# Minibinder design against a CENP-V/GFA domain-containing protein

Target, from Alphaproteobacteria (possibly one domain of the protein): MTELHGECMCGAVTITATPARAALGACHCDMCRRWTSSAYVSFPVEPGYAALGPVKVYGSSDWAERAFCGTCGSVLWYRITLPGKMHGQTQMAAGLFENAGGNALKLELYIDKKPEGYAFAGERRQMTQAEVEAMYAPSDLGDSQ

Starting binder: GRRRRRRRRQEQALHDFNMAFMWFQADLDDEASKKMLAEIRRLASRLIRRGGFTARDFVAVEDAIEAKDLDRLRAFIRKLRRRLRR

All structures here were modeled, so every effect on binding is a prediction, not a measurement.

## Binder helices 1 and 3

D16L, in helix 1, likely bound more loosely than the baseline, the best design so far (here the starting binder). Neither could be placed reliably on the target, so contacts offered no explanation.

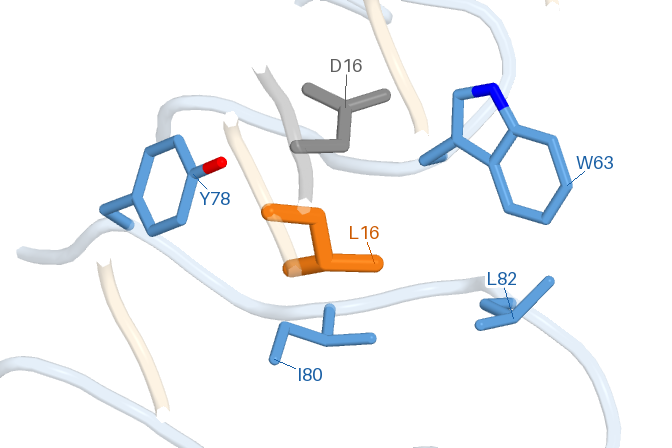
D16L near target Trp63, Tyr78, Ile80 and Leu82, with the old binder laid onto the new pose (old side chain gray, new orange, target residues blue). Throughout, dashed lines are the polar contacts of just the one model drawn; the text follows the consensus of the predictions, so the two can differ.

According to the prediction, F53Y/F58I/E66Q bound worse than the baseline. These mutations, one in a loop and two in helix 3, left the binding mode unresolved.

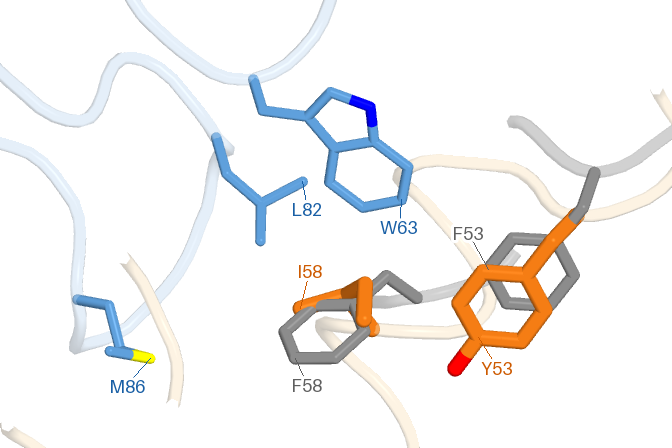
F58I and F53Y near target Trp63, Leu82 and Met86.

W23L seemed to leave predicted affinity intact. With either tryptophan or the smaller leucine at this helix 1 position, the binder's placement was uncertain.

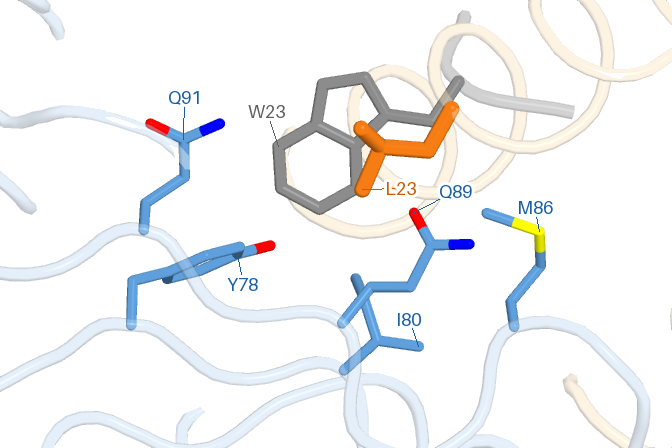
W23L near target Tyr78, Ile80, Met86, Gln89 and Gln91.

## Binder helix 2 and its neighbors

When L14V/R41Q/S45R was introduced, the modeled complex was tighter, and this candidate became the baseline. The binder now had a defined position. In helix 2, Gln41 lay against target Glu133 and Met135, while Arg45 formed a salt bridge with target Glu133 and hydrogen-bonded to its backbone. Val14, in helix 1, made no consistent contact. The helix 2 pair plausibly anchored the binder, although no mutation was tested separately.

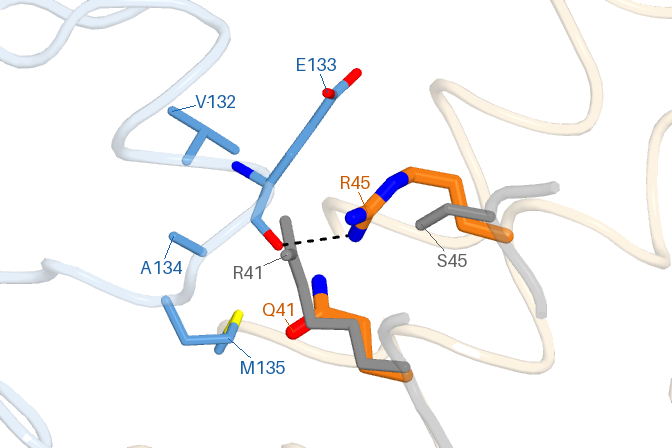
R41Q and S45R near target Val132, Glu133, Ala134 and Met135.

F17Y/F24L/F58I was predicted to disfavor binding. Binder Phe17 had rested on target Trp63, Phe24 on target Met86, and Phe58 on both of those and Leu82. With all three changed, the placement became unreliable, perhaps because too much hydrophobic packing was disturbed at once.

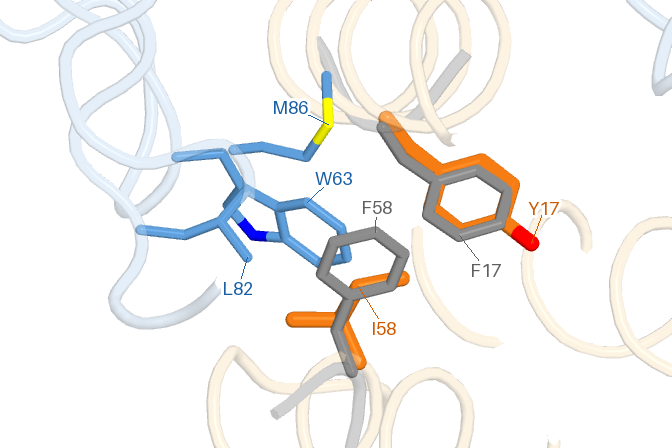
F58I and F17Y near target Trp63, Leu82 and Met86.

Following M22Y, predicted binding was essentially unaltered. Methionine had touched target Leu109 and Val132, whereas tyrosine met target Met135, and contacts of binder Gln25, Ala38 and Gln41 shifted nearby. This looked like an even trade, and Met22 stayed.

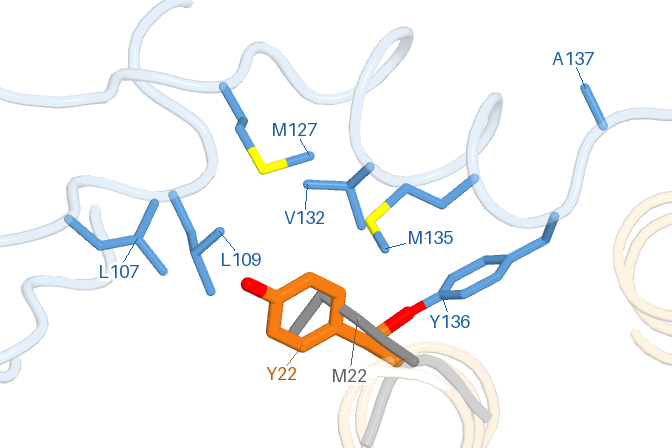
M22Y near target Leu109, Met127, Val132 and Met135.

Candidate D16F/F21R/A38L likely bound far more loosely than the baseline, and lost its defined position. Binder Asp16 had hydrogen-bonded to target Ser60, Ser61 and Tyr78 and paired with Arg66, none of which a phenylalanine side chain can do. Binder Phe21 had only grazed target Met135 and Ala38 had no regular partner, making position 16 the leading suspect.

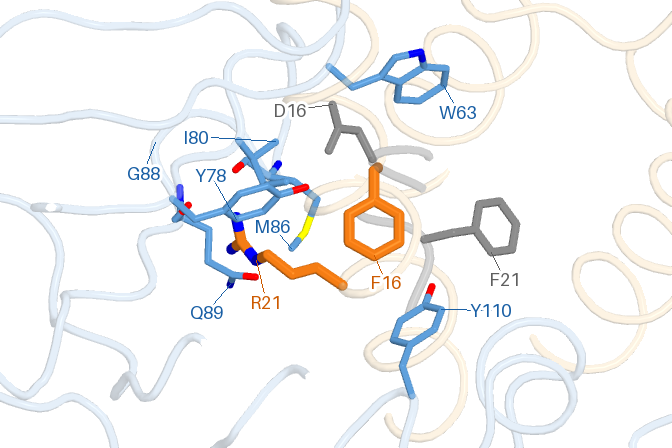
D16F and F21R, laid onto the earlier design's pose, near target Trp63, Tyr78, Ile80 and Tyr110.

The prediction had V59I binding about as well as the baseline. Valine and isoleucine both sat against target Pro83 from helix 3, so the extra carbon found no new partner. Val59 stayed.

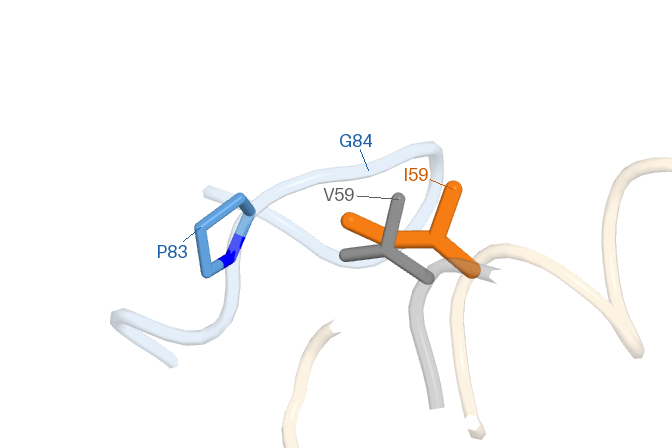
V59I near target Pro83 and Gly84.

## The face toward target Trp63

D16E/F17L/N18A seemed to diminish predicted affinity sharply, leaving no dependable model of the complex. Glutamate kept the charge of binder Asp16, but its extra length may have misaligned the hydrogen bonds. The candidate also replaced the Phe17 ring that met target Trp63, and Asn18, which had brushed target Tyr110, Val132 and Glu133.

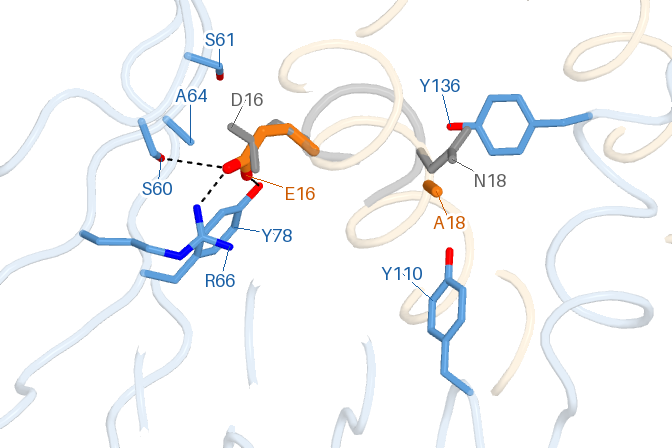
D16E and N18A near target Ser60, Ser61, Arg66, Tyr78 and Tyr110.

With F21K/F58Y/V59M, the modeled complex was much weaker and its arrangement uncertain. Binder Phe58 had faced target Trp63, Leu82 and Met86, a nonpolar patch that may not suit a tyrosine hydroxyl. Replacing Val59 beside target Pro83, or putting a charge at the marginal position 21, could also have contributed.

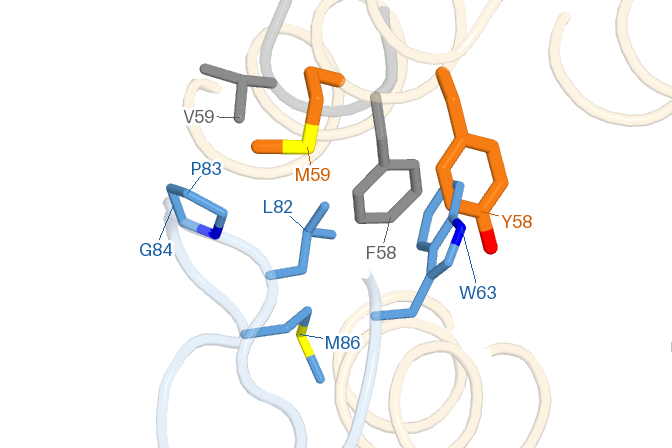
F58Y and V59M, laid onto the earlier design's pose, near target Trp63, Leu82, Pro83 and Met86.

R9K/F17V/A20R strongly disfavored binding in the model, which no longer settled on a placement. Binder Ala20 had touched target Ile80, so arginine probably brought a long, charged side chain into a hydrophobic site. Position 17 also lost its ring beside target Trp63, while Arg9 had had no lasting contact.

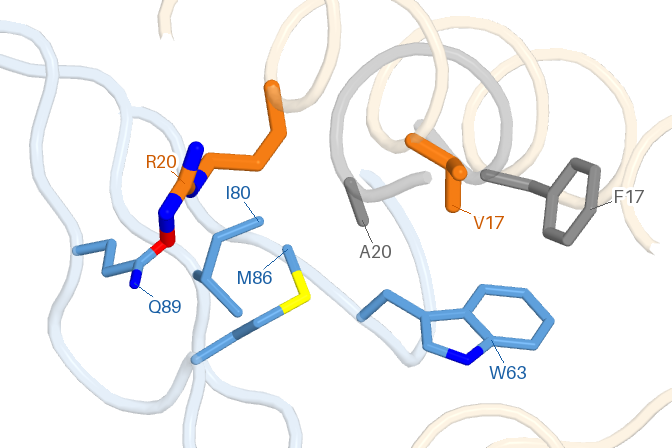
A20R and F17V near target Trp63, Ile80, Met86 and Gln89.

Following W23L/T54S/F58L, predicted binding was greatly reduced and the binder's position became unclear. Binder Trp23 had covered target Tyr78, Ile80 and Gln91, Phe58 had met the target's Trp63 patch, and Thr54 had only skimmed it. Shrinking two aromatics together may have left this baseline with too little packing.

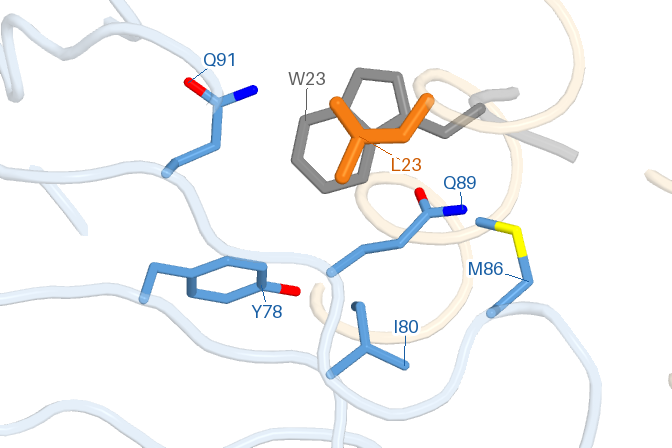
W23L near target Tyr78, Ile80, Met86, Gln89 and Gln91.

Candidate F17A/A20L/E62Q likely bound far more tightly and became the baseline. Binder Ala20 had reached only target Ile80, but leucine added Trp63, Leu82 and Met86. Ala17 still touched target Trp63, and binder Ala13 gained a backbone hydrogen bond to it, so shrinking position 17 may have let helix 1 settle in.

In helix 3, Gln62 kept glutamate's hydrogen bonds to the backbone of target Lys85 and Met86 and added one to that of Pro83. An amide can donate to a backbone carbonyl, which a carboxylate cannot. The three contributions were not separated.

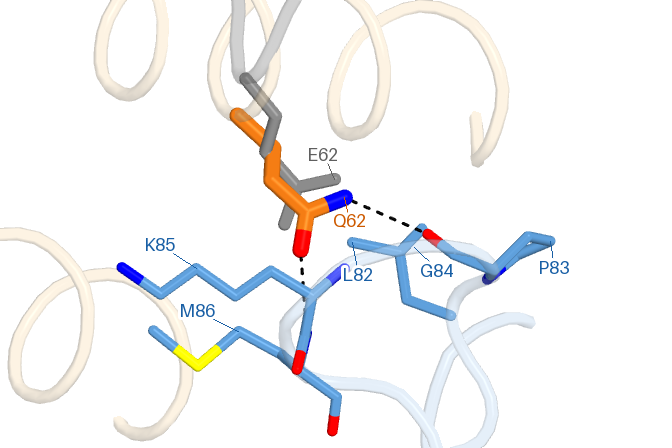
E62Q near target Leu82, Pro83, Gly84, Lys85 and Met86.

## The rim and the patch around target Met86

According to the prediction, E31R/A38G/T54S bound much like the baseline and was not kept. Binder position 31 lost a faint touch on target Tyr136, position 38 left target Met135, and position 54 still just skimmed target Trp63. These rim contacts apparently mattered little.

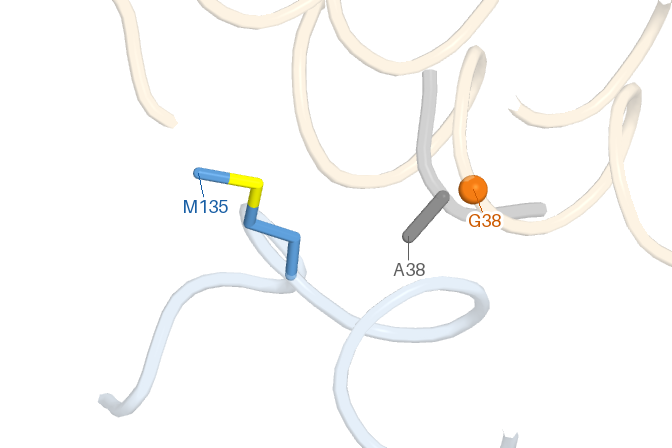
A38G near target Met135.

W23L, alone on this baseline, seemed to enhance predicted affinity and was carried forward. Tryptophan had contacted target Met86 and Gln89, and leucine kept both while adding Ile80. The same mutation had been neutral in the starting binder and part of a large loss with T54S/F58L. Its value evidently depended on context, perhaps on having Leu20 one turn away.

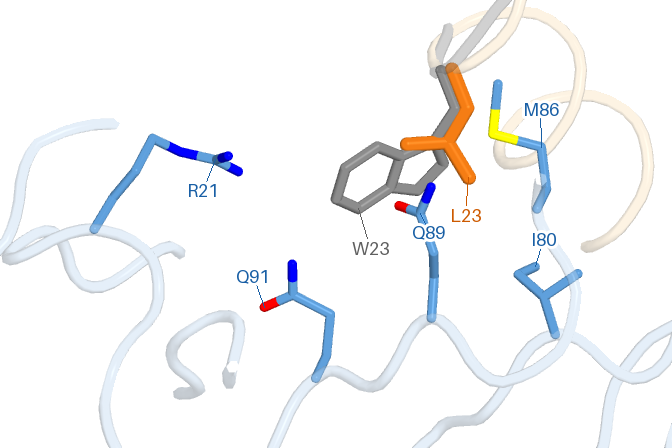
W23L near target Ile80, Met86, Gln89 and Gln91.

When D16Y/K34R/E66L was introduced, the modeled complex was far weaker, with no reliable arrangement. Tyrosine removed the charge of binder Asp16 and was probably too large for its site among target Ser60, Ser61, Arg66 and Tyr78. Binder Lys34 and Glu66 had each had just one partner, target Tyr136 and Lys85 respectively.

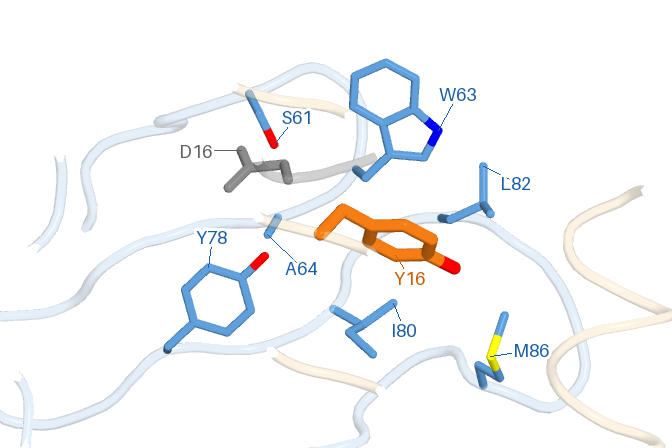
D16Y near target Ser61, Trp63, Ala64 and Tyr78.

D27E/F58L/E66V was predicted to favor binding and became the baseline. Like the residues they replaced, Glu27 formed a salt bridge with target Lys85 and touched Met86, Leu58 met target Trp63 and Leu82, and Val66 lay along target Lys85. Binder Arg45 even lost its salt bridge to target Glu133, so contacts did not explain the gain. Position 58 evidently needed no aromatic ring in this setting.

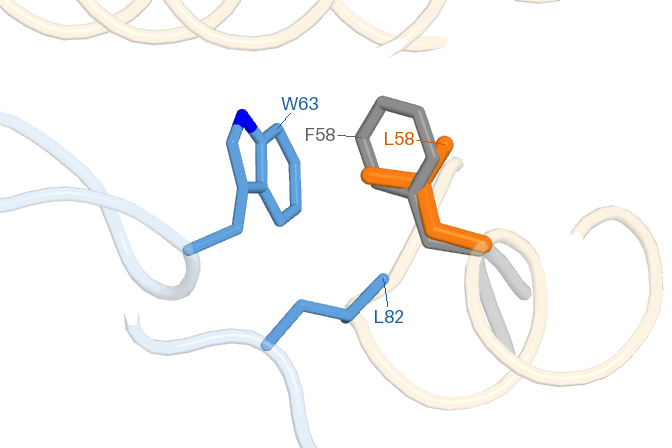
F58L near target Trp63 and Leu82.

## Binder helix 1 and the target's polar sites

Following D16N/L23K/V59I, predicted binding was greatly reduced, although the binder stayed in place. Asn16 kept the hydrogen bonds to target Ser60, Ser61 and Tyr78 but lost the charge and the bond to the Ser61 backbone. Lys23 gained a hydrogen bond to target Gln89, yet put a charge beside hydrophobic Ile80 and Met86. Ile59 added target Pro83 to its Leu82 contact. Since V59I had been neutral earlier, the other two mutations were the likelier causes.

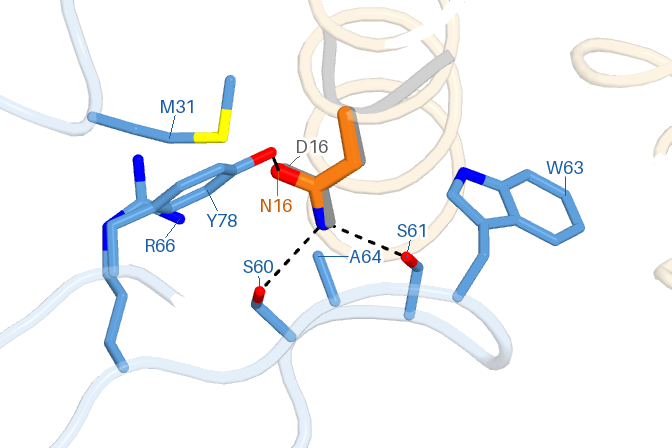
D16N near target Ser60, Ser61, Arg66 and Tyr78.

Candidate Q10N/H15Q/T54S was likely on par with the baseline and was not kept. Gln15 retained histidine's contacts with target Cys29 and Met31 but lost Tyr110, while binder Arg45 regained its salt bridge. Binder positions 10 and 54 still made little or no contact.

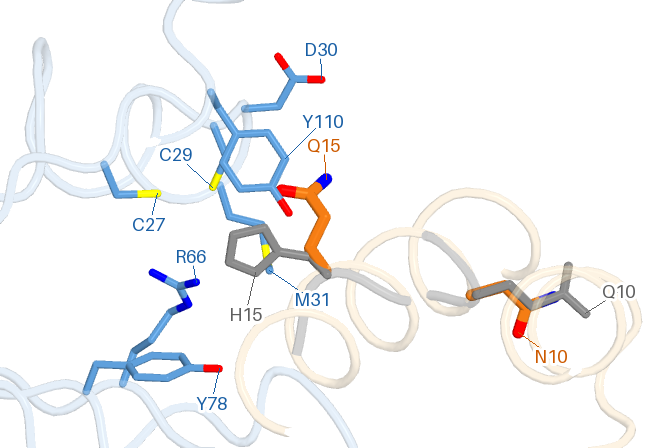
H15Q and Q10N near target Cys29, Met31 and Tyr110.

## Final design

The best design carried L14V/F17A/A20L/W23L/D27E/R41Q/S45R/F58L/E62Q/E66V. It had a well-defined modeled interface and was predicted to bind far better than the starting binder.

Final sequence: GRRRRRRRRQEQAVHDANMLFMLFQAELDDEASKKMLAEIQRLARRLIRRGGFTARDLVAVQDAIVAKDLDRLRAFIRKLRRRLRR

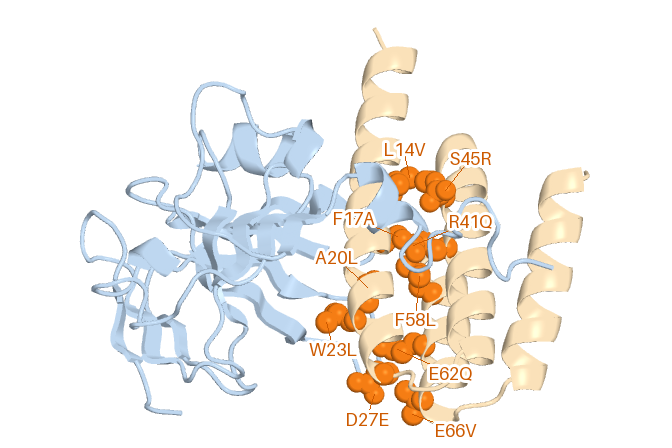
The final complex, with the target pale blue, the binder pale orange and side chains that differ from the start as orange spheres.

## What the target wants from a binder

The predictions favored hydrophobic side chains over target Trp63, Ile80, Leu82 and Met86: leucines at binder positions 20, 23 and 58, with small alanines at 13 and 17 against target Trp63. These worked as a set, since leucine at 23 or 58 featured in gains only once Ala17 and Leu20 were present.

The models also favored aspartate at binder position 16, bonded to target Ser60, Ser61 and Tyr78. Every candidate that replaced it fared worse, even with glutamate or asparagine, though most carried other mutations too.

Around this core, the preferred design had Gln62 bonded to the target backbone at Pro83, Lys85 and Met86, an acidic residue at 27 for target Lys85, and Gln41 and Arg45 bonded to the backbone around target Glu133. Changes tried at binder positions 10, 15, 22, 31 and 54, and glycine at 38, brought no predicted gain.

The predictions argued against replacing Asp16, placing positive charges at 20 or 23, and trimming several hydrophobic contacts without adding packing elsewhere.